# An antibody Fv against small nuclear ribonucleoprotein E

Our starting design was an antibody Fv that sat across a helix and the neighboring strands of small nuclear ribonucleoprotein E. Nothing here was measured: every structure and outcome was computed.

Target sequence: MTYKTENVRKFNLLPINVLFRCLVNKSRIQVWLRDNVNLRIEGTLLGFDEHFNLVLDDAERVEKHKARKMLGRTFVKGESLILVRSIDGASVA

Starting design: VH: EVQLVESGGGLVQPGGSLRLSCAASGFTSGYYDDNWVRQAPGKGLEWVSYISQDGGFTYYADSVKGRFTISRDNAKNSLYLQMNSLRAEDTAVYYCARINYRLRGGYAFDHWGQGTLVTVSS VL: DIQLTQSPSSLSASVGDRVTITCQASQDIGSNLNWYQQKPGKAPKLLIYDASTLHTGVPSRFSGSGSGTDFTFTISSLQPEDIATYYCQQGLGIFKTTFGGGTKVEIK

Folding the sequences together gives this model.
Amino acid sequence: MTYKTENVRKFNLLPINVLFRCLVNKSRIQVWLRDNVNLRIEGTLLGFDEHFNLVLDDAERVEKHKARKMLGRTFVKGESLILVRSIDGASVA
Amino acid sequence: EVQLVESGGGLVQPGGSLRLSCAASGFTSGYYDDNWVRQAPGKGLEWVSYISQDGGFTYYADSVKGRFTISRDNAKNSLYLQMNSLRAEDTAVYYCARINYRLRGGYAFDHWGQGTLVTVSS
Amino acid sequence: DIQLTQSPSSLSASVGDRVTITCQASQDIGSNLNWYQQKPGKAPKLLIYDASTLHTGVPSRFSGSGSGTDFTFTISSLQPEDIATYYCQQGLGIFKTTFGGGTKVEIK
Repeated sequence: MTYKTENVRKFNLLPINVLFRCLVNKSRIQVWLRDNVNLRIEGTLLGFDEHFNLVLDDAERVEKHKARKMLGRTFVKGESLILVRSIDGASVA
Repeated sequence: EVQLVESGGGLVQPGGSLRLSCAASGFTSGYYDDNWVRQAPGKGLEWVSYISQDGGFTYYADSVKGRFTISRDNAKNSLYLQMNSLRAEDTAVYYCARINYRLRGGYAFDHWGQGTLVTVSS
Repeated sequence: DIQLTQSPSSLSASVGDRVTITCQASQDIGSNLNWYQQKPGKAPKLLIYDASTLHTGVPSRFSGSGSGTDFTFTISSLQPEDIATYYCQQGLGIFKTTFGGGTKVEIK
């Protein structure tokens, strides 16, 4: 998946409603990291705070063309986030 | 069988400090996060603080942030709450409470201690 | 922040009566609501989690239902040992959990 630079402002506006819905539904989410655009972390959202720091459970490290690596419970700093999206909706549809 | 026992409550003046302890015993291996929950006399329950099992993440209610510090010592099976700059509104019974993430569904407190009373008064 | 409003704040009923307590959340919380019993002088005890699932060892006269914003806790036939205060709690995540104001249940 390629990150488009033209949409940086949209992706930097993390919608609190999306995170809240993911929390309510115990959704598995994918996060994109500012400092490593080739790295994704996937996991179940356990909580988030007012600074968009996230706690994920059953987390996996995902890199293009590499095997997934299990991380377990993982903290992601809000300042590192570019984008957060639910990946359960794609599976259920 | 898991048992949680709080200690360290007592009478303290406003602005004072107090350290609560919670000793866990009889528990088996598991993924447990620990919390403090308080109940002012004649009032309802109020969540105070959270700490992850490894101690790597902590969180506080806004009413206590900056004054209270949660910590744990897993070698001693103990949870602590350091309370500084105490105020009259901190008067409550303080419970340690444990979430077992093996329960499906919401993050419920399936184990509670008996509570320890903290009274903040001149 | 999620506010939980319990109703009623207190009630009095006879042994054998059906008792119903409600909890309303300020936002849609799915099924992420738990119920506790607290007897006088004792710590709270988990009765129901995930809106409707009975915790281990809880008598079947206790039940819960609802989703979204409106939740109901029911005692199908009140017993003398059920004198307690009952609390709902939103269990969305590991942060900032909140409790309802409680419902005190007494025997007539």

Numbering runs sequentially along each chain, without an antibody scheme.

Let's begin at the helix. Light-chain Ile2 and Gln27 rested on target Phe20, and light-chain Leu92 covered target Phe20, Leu23 and Val24. Light-chain Asp28 and Asn32 added polar contacts, while light-chain Ile94 and Phe95 lay along the target strand from Leu46 to Phe48.

Heavy-chain Phe57 leaned on target Val55 and Phe75, and heavy-chain Tyr107 on target Leu46. Heavy-chain Asp33 and Tyr101 met target Arg73, and heavy-chain Tyr59 and Lys65 reached target Glu50.

Each new design was built from, and compared with, the best so far, which I'll call the baseline.

## 1. Heavy-chain Phe57His

Under heavy-chain Phe57His, the predicted interface became neither stronger nor weaker. Phenylalanine in CDR-H2 had touched target Val55 and Phe75, whereas histidine reached only Phe75. A smaller, more polar ring apparently sufficed, but the baseline stayed.

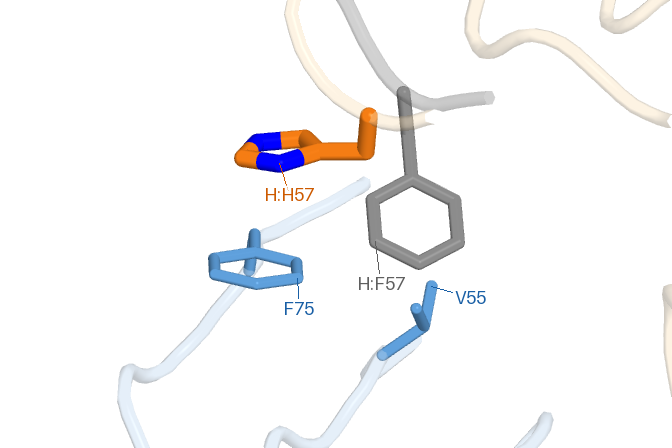
Heavy-chain Phe57His, with the old side chain gray, the new one orange, and target Val55 and Phe75 blue. The close-ups each come from a single predicted structure, whose polar contacts are dashed; the text follows the consensus of the predictions, so the two can differ.

## 2. Light-chain Ile29Leu

For light-chain Ile29Leu, computed binding was on a par with the baseline. Both isomers merely grazed target Val24, so reshaping this CDR-L1 side chain probably mattered little to the target. Isoleucine remained.

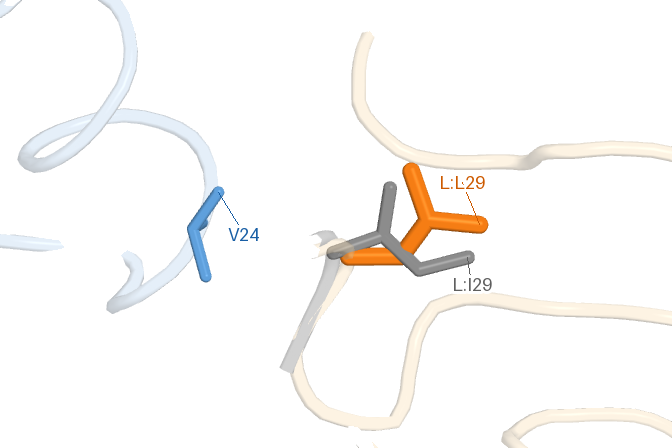
Light-chain Ile29Leu beside target Val24.

## 3. Light-chain Gln27Tyr and Ile94Phe

My read on the prediction for light-chain Gln27Tyr with Ile94Phe: probably a loss in affinity. Tyr27 lay on target Phe20, as glutamine had. Ile94 had nestled against target Leu46 and Val55, with a backbone-to-backbone hydrogen bond to Leu46. Phenylalanine touched target Gly47 and Val55 without that bond, and the salt bridge from heavy-chain Lys65 to target Glu50 also disappeared. I suspect the ring displaced the loop, though neither substitution was tested alone. Both were dropped.

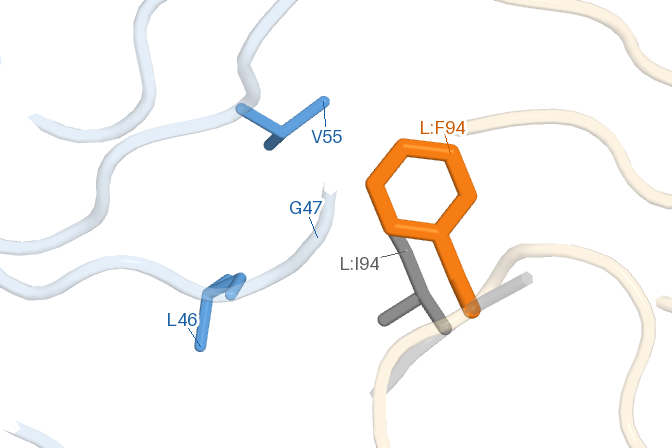
Light-chain Ile94Phe with target Leu46, Gly47 and Val55.

## 4. Heavy-chain Phe57Ser

The model's output for heavy-chain Phe57Ser was impaired binding. Like histidine, serine kept target Phe75 and lost Val55, so that loss alone could not explain the result. Serine presumably offered too little surface compared with a ring, and heavy-chain Lys65 also lost its salt bridge to target Glu50. Phenylalanine stayed.

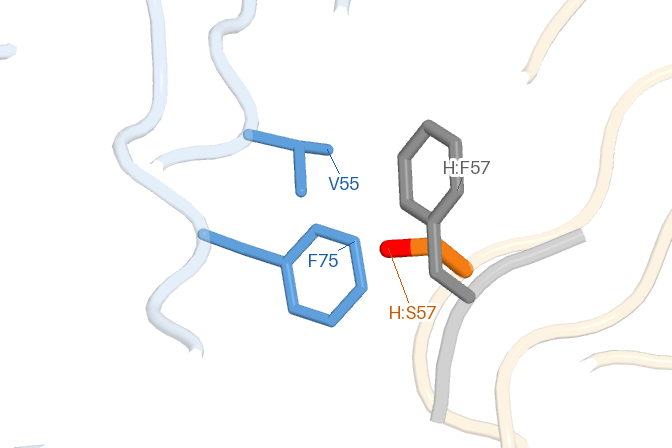
Heavy-chain Phe57Ser with target Val55 and Phe75.

## 5. Light-chain Gly93Asp

When light-chain Gly93Asp was modeled, the complex was greatly destabilized. Glycine had just brushed target Leu23 and Leu46, and the variant could not be placed reliably. A carboxylate beside those leucines would plausibly shed water without finding a partner. The substitution was discarded.

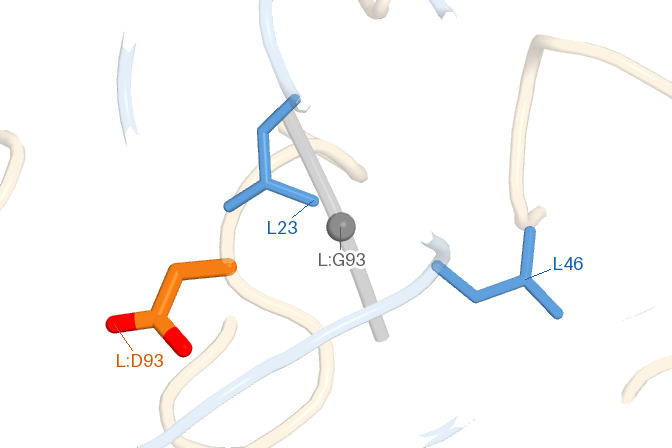
Light-chain Gly93Asp near target Leu23 and Leu46.

## 6. Light-chain Asp28Gln and Asn32Leu

Under light-chain Asp28Gln and Asn32Leu, the predicted interface became far weaker. Asp28 had formed a salt bridge with target Arg21, and Asn32 had hydrogen-bonded to target Lys26 and the backbone of target Val24. No trustworthy arrangement emerged, but glutamine lacks the charge and leucine the polar group, so either could have hurt. Neither was kept.

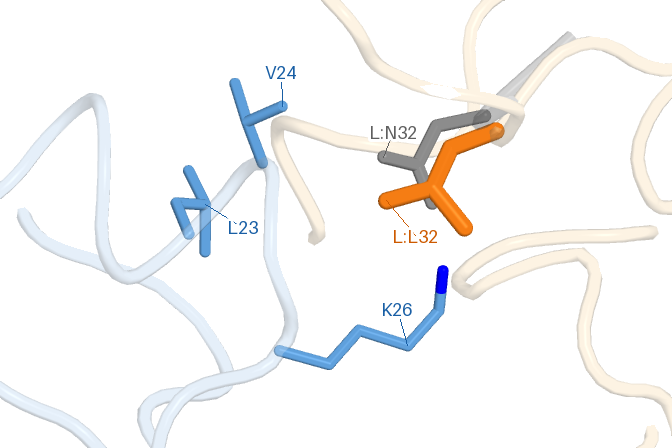
Light-chain Asn32Leu, laid onto the earlier design's pose, with target Leu23, Val24 and Lys26.

## 7. Heavy-chain Asp33Trp and Phe57Ile, light-chain Ile94Pro

My read on heavy-chain Asp33Trp and Phe57Ile with light-chain Ile94Pro: a large loss in expected affinity. The binding geometry was uncertain, leaving us only the old contacts. Tryptophan could not replace the aspartate's salt bridge to target Arg73, isoleucine removed the ring beside target Val55 and Phe75, and proline, lacking an amide hydrogen, may have disturbed backbone pairing with target Leu46. Their effects could not be separated, and the baseline stood.

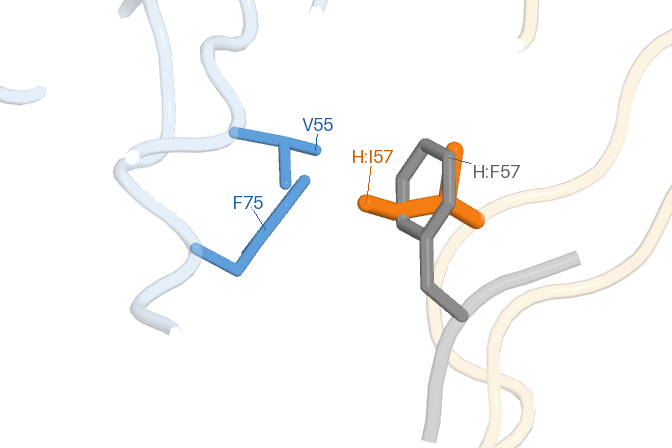
Heavy-chain Phe57Ile with target Val55 and Phe75.

## 8. Light-chain Gln27Asn

For light-chain Gln27Asn, the model returned essentially unaltered binding. The shorter amide still rested against target Phe20, suggesting that this contact did not need glutamine's full reach. The substitution was not carried forward.

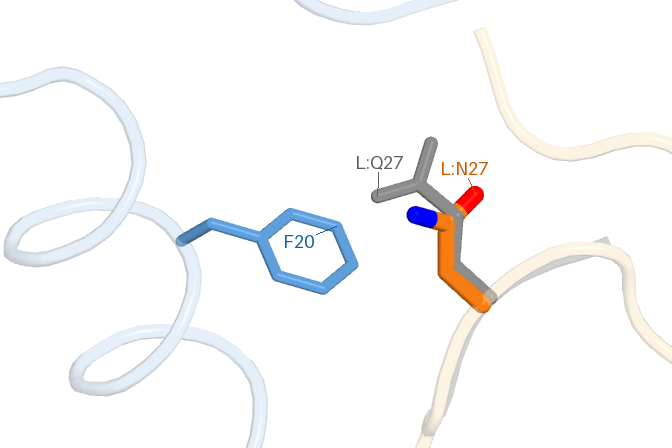
Light-chain Gln27Asn beside target Phe20.

## 9. Heavy-chain Gly106Lys, light-chain Ile94Tyr

When heavy-chain Gly106Lys and light-chain Ile94Tyr were modeled, the complex was destabilized. Its new contacts could not be read with confidence. Lysine brought positive charge where glycine had skimmed target Lys26, and tyrosine brought bulk where isoleucine had fitted against target Leu46 and Val55. Repulsion and crowding were both plausible, and the pair was dropped.

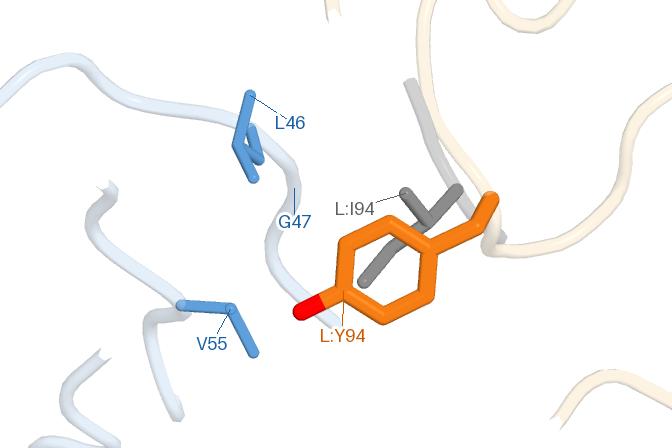
Light-chain Ile94Tyr with target Leu46, Gly47 and Val55.

## 10. Heavy-chain Tyr50Thr, light-chain Leu92Gly

Under heavy-chain Tyr50Thr and light-chain Leu92Gly, the computed interface became much weaker, with no dependable placement. Tyr50 had only grazed target Arg73, whereas Leu92 had covered target Phe20, Leu23 and Val24. Uncovering that hydrophobic patch seemed the likelier cause, although this design did not isolate it. The baseline was unchanged.

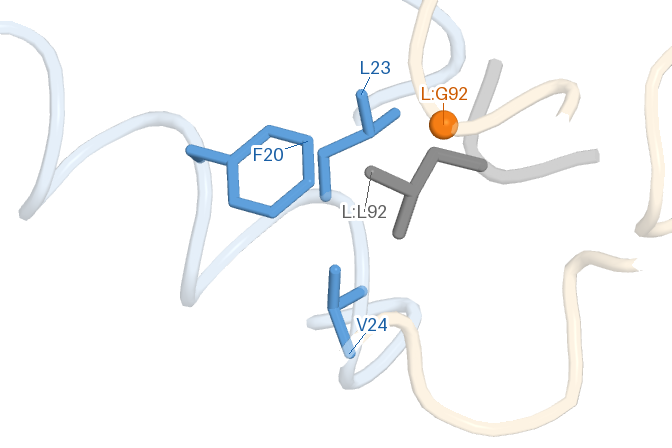
Light-chain Leu92Gly with target Phe20, Leu23 and Val24.

## 11. Heavy-chain Asp34Met and Tyr101Arg

For heavy-chain Asp34Met with Tyr101Arg, predicted binding showed a gain over the baseline. In CDR-H3, Tyr101 had leaned on target Arg73. Arginine instead lay against target Asp57 and formed a salt bridge with it, despite the like charge of Arg73 nearby. Position 34 had no steady target contact before or after.

The neighbors adjusted too. Heavy-chain Tyr50 gained a hydrogen bond to target Arg73, heavy-chain Phe57 met the same arginine, and heavy-chain Tyr107 reached target Lys26, while light-chain Ile94 left target Val55. The salt bridge may have helped, but so might methionine, acting within the antibody. Both substitutions entered the baseline.

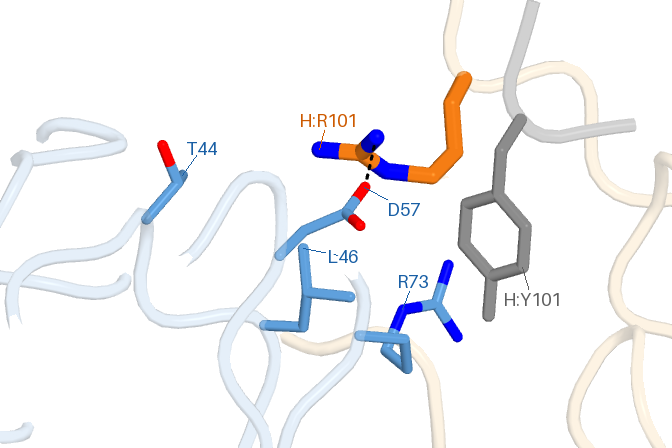
Heavy-chain Tyr101Arg with target Thr44, Leu46, Asp57 and Arg73.

## 12. Heavy-chain Gly105Arg

My read on heavy-chain Gly105Arg: probably no real difference in predicted affinity. Arginine, like glycine, hardly reached target Lys26 and found no new partner. Heavy-chain Tyr59 shifted from target Val55 to Asp49, and heavy-chain Phe57 left target Arg73, apparently to little net effect. Glycine stayed.

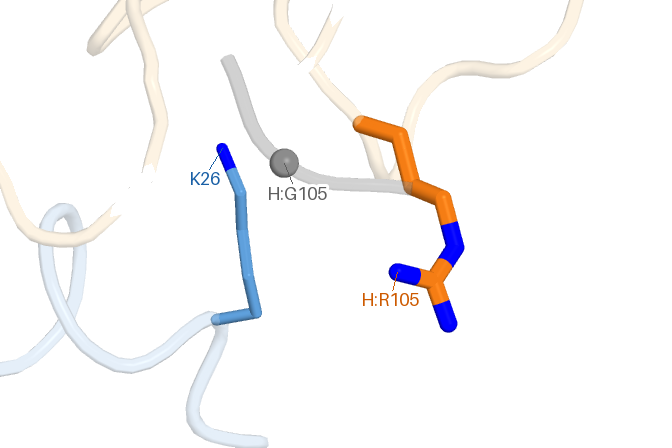
Heavy-chain Gly105Arg near target Lys26.

## 13. Heavy-chain Tyr50Asp and Gly106Leu, light-chain Phe95Tyr

The model's output for heavy-chain Tyr50Asp and Gly106Leu with light-chain Phe95Tyr was severely impaired binding. Aspartate lost the tyrosine's hydrogen bond to target Arg73, while leucine settled against target Lys26, where glycine had made no steady contact. Light-chain Tyr95 kept target Gly47 but traded packing against target Phe48 for a hydrogen bond to its backbone.

Elsewhere, light-chain Asp28 gained a backbone hydrogen bond to target Arg21, and light-chain Lys96 lost a salt bridge to target Glu50. The new contacts apparently did not repay the lost ones, though no single substitution could be blamed. None was kept.

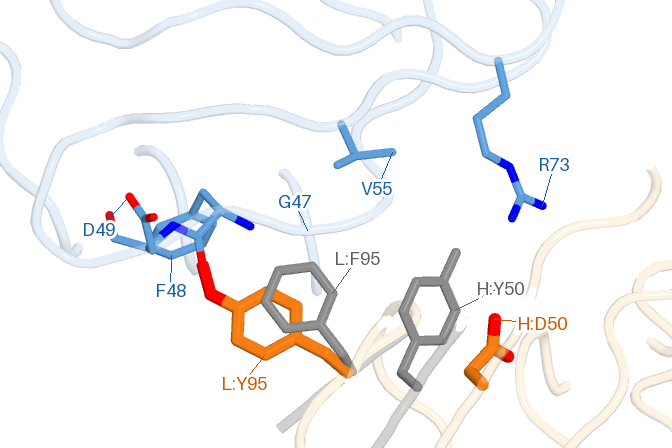
Light-chain Phe95Tyr and heavy-chain Tyr50Asp with target Gly47, Phe48, Asp49, Val55 and Arg73.

## 14. Heavy-chain Arg101Phe, light-chain Gly93Phe and Lys96Arg

When heavy-chain Arg101Phe was modeled with light-chain Gly93Phe and Lys96Arg, the complex was destabilized. Heavy-chain Phe101 rested on target Arg73, giving up the salt bridge to target Asp57, and light-chain Arg96 did not preserve lysine's bridge to target Glu50. Heavy-chain Tyr50 and Phe57 lost their hold on Arg73, as did heavy-chain Tyr59 on target Val55.

Notice that light-chain Phe93 found room against target Phe20, Leu23 and Phe48, hinting that aspartate's earlier trouble there was more than size. The losses presumably outweighed this packing, and the baseline stood.

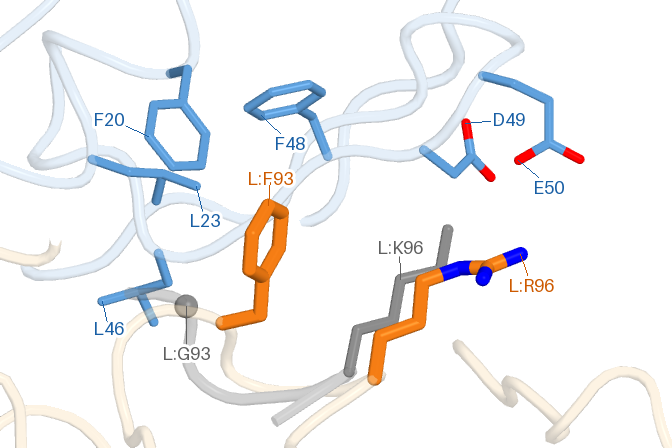
Light-chain Gly93Phe and Lys96Arg with target Phe20, Leu23, Leu46, Phe48, Asp49 and Glu50.

## 15. Heavy-chain Tyr59Ile

Under heavy-chain Tyr59Ile, the predicted interface stayed about as strong. Tyrosine had lain on target Val55, while isoleucine only brushed target Asp49. Heavy-chain Phe57 moved from target Arg73 to Val55, and the backbone of heavy-chain Gly105 hydrogen-bonded to target Lys26. However, heavy-chain Tyr50 lost its bond to Arg73, and heavy-chain Tyr107 left Lys26. These exchanges seemed to cancel, and the substitution was not adopted.

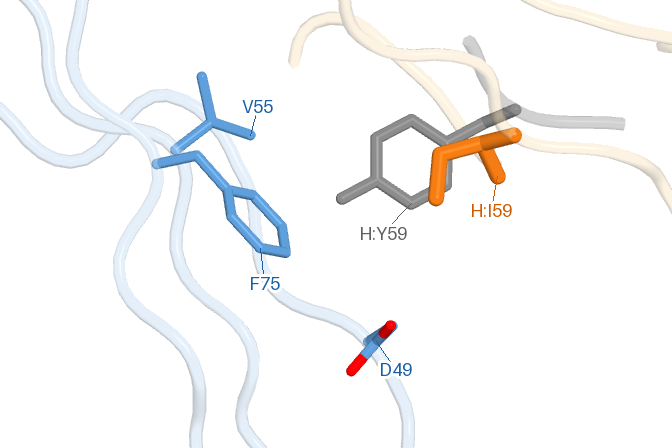
Heavy-chain Tyr59Ile with target Asp49, Val55 and Phe75.

## 16. Heavy-chain Tyr59Lys, light-chain Gln27Tyr and Lys96Tyr

For heavy-chain Tyr59Lys with light-chain Gln27Tyr and Lys96Tyr, computed binding fell below the baseline. Heavy-chain Lys59 left target Val55 and merely skirted target Asp49. Light-chain Tyr27 kept target Phe20, while light-chain Tyr96 exchanged the salt bridge to target Glu50 for contact with target Leu23 and a hydrogen bond to the backbone of target Phe48.

Heavy-chain Phe57 again moved from target Arg73 to Val55, and heavy-chain Tyr107 left target Lys26. These contacts did not single out a cause, and the design was set aside.

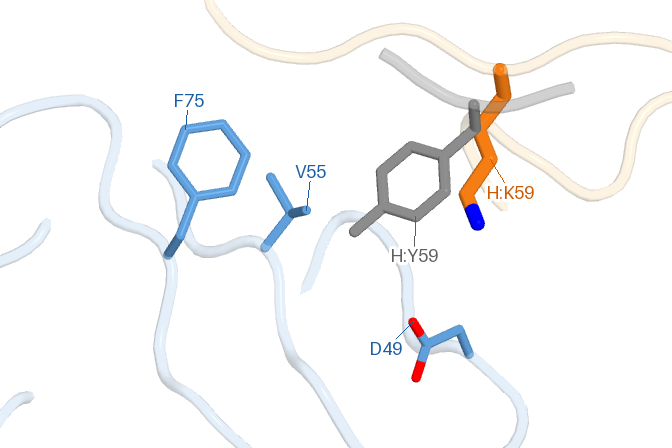
Heavy-chain Tyr59Lys with target Asp49, Val55 and Phe75.

## 17. Heavy-chain Ile99Leu and Arg101Leu, light-chain Thr97Pro

My read on the prediction for heavy-chain Ile99Leu and Arg101Leu with light-chain Thr97Pro: probably a gain in affinity. Heavy-chain Leu101 surrendered the salt bridge to target Asp57, but removed the like charge near target Arg73 and found a hydrophobic partner in target Leu46. The other substituted positions had no steady target contact before or after, though they may have shaped their loops.

Light-chain Ile94 regained target Val55, light-chain Phe95 spread onto target Asp49 and Val55, and light-chain Lys96 lost its bridge to target Glu50. Closer packing plausibly outweighed the lost charge pairs. The credit belonged to the whole set, which became the baseline.

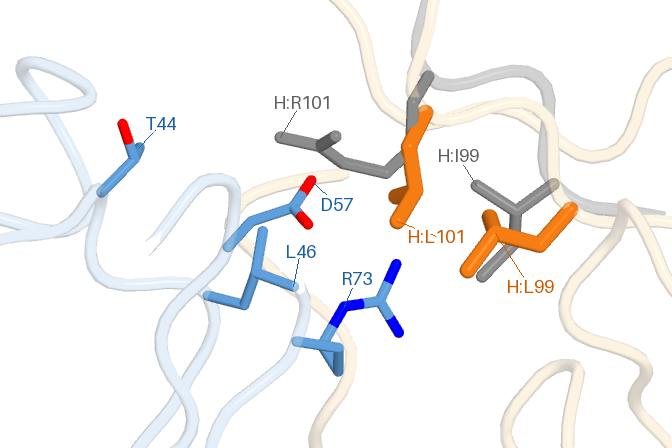
Heavy-chain Arg101Leu and Ile99Leu with target Thr44, Leu46, Asp57 and Arg73.

## 18. Heavy-chain Tyr59Leu

The model's output for heavy-chain Tyr59Leu was improved binding. Tyrosine had touched target Val55, yet leucine made no steady target contact, so the benefit was probably indirect. Heavy-chain Phe57 moved from target Arg73 to Val55, but it had also done so in the isoleucine and lysine designs. Only with leucine did that move preserve both heavy-chain Tyr50's bond to Arg73 and heavy-chain Tyr107's contact with target Lys26, which may explain the difference. Leucine was kept.

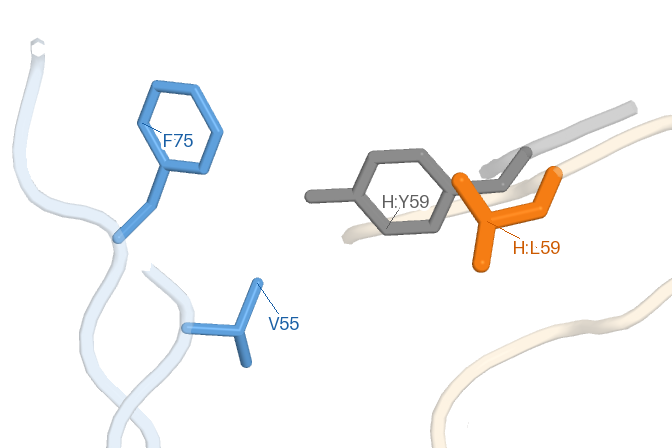
Heavy-chain Tyr59Leu with target Val55 and Phe75.

## What this target wants from a binder

That last design was the best overall, with a confidently modeled interface and far better predicted binding than the start. It carried heavy-chain Asp34Met, Tyr59Leu, Ile99Leu and Tyr101Leu, plus light-chain Thr97Pro.

Final design: VH: EVQLVESGGGLVQPGGSLRLSCAASGFTSGYYDMNWVRQAPGKGLEWVSYISQDGGFTLYADSVKGRFTISRDNAKNSLYLQMNSLRAEDTAVYYCARLNLRLRGGYAFDHWGQGTLVTVSS VL: DIQLTQSPSSLSASVGDRVTITCQASQDIGSNLNWYQQKPGKAPKLLIYDASTLHTGVPSRFSGSGSGTDFTFTISSLQPEDIATYYCQQGLGIFKPTFGGGTKVEIK

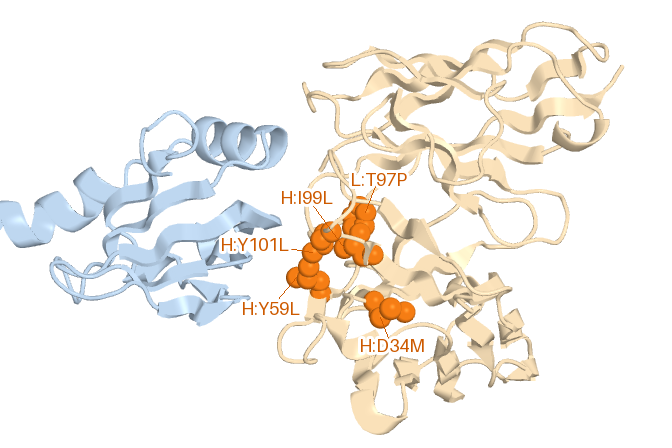
The whole final complex, with the target pale blue, the binder pale orange, and side chains that differ from the start as orange spheres.

The predictions favored a hydrophobic center. Light-chain Leu92 covered the target helix, light-chain Ile94 paired its backbone with target Leu46, and light-chain Phe95 lay across the strands. Heavy-chain Leu101 and Tyr107 closed over target Leu46. A ring suited heavy-chain position 57, beside target Phe75, and leucine at heavy-chain position 59 gave the only gain traceable to a single substitution.

Around that center, they favored matched polar partners: heavy-chain Asp33, Tyr50 and Gln53 for target Arg73, heavy-chain Arg102 for target Asp57 and Asp58, light-chain Asp28 for target Arg21, and light-chain Asn32 for target Val24 and Lys26. None of these was varied alone.

The predictions argued directly against aspartate at light-chain position 93 and serine at heavy-chain position 57. From combined substitutions, and so less certainly, they also argued against aromatics or proline at light-chain position 94, stripping light-chain Leu92, and removing those polar partners. Above all, they favored keeping the whole interface intact, since a new contact often came with losses elsewhere.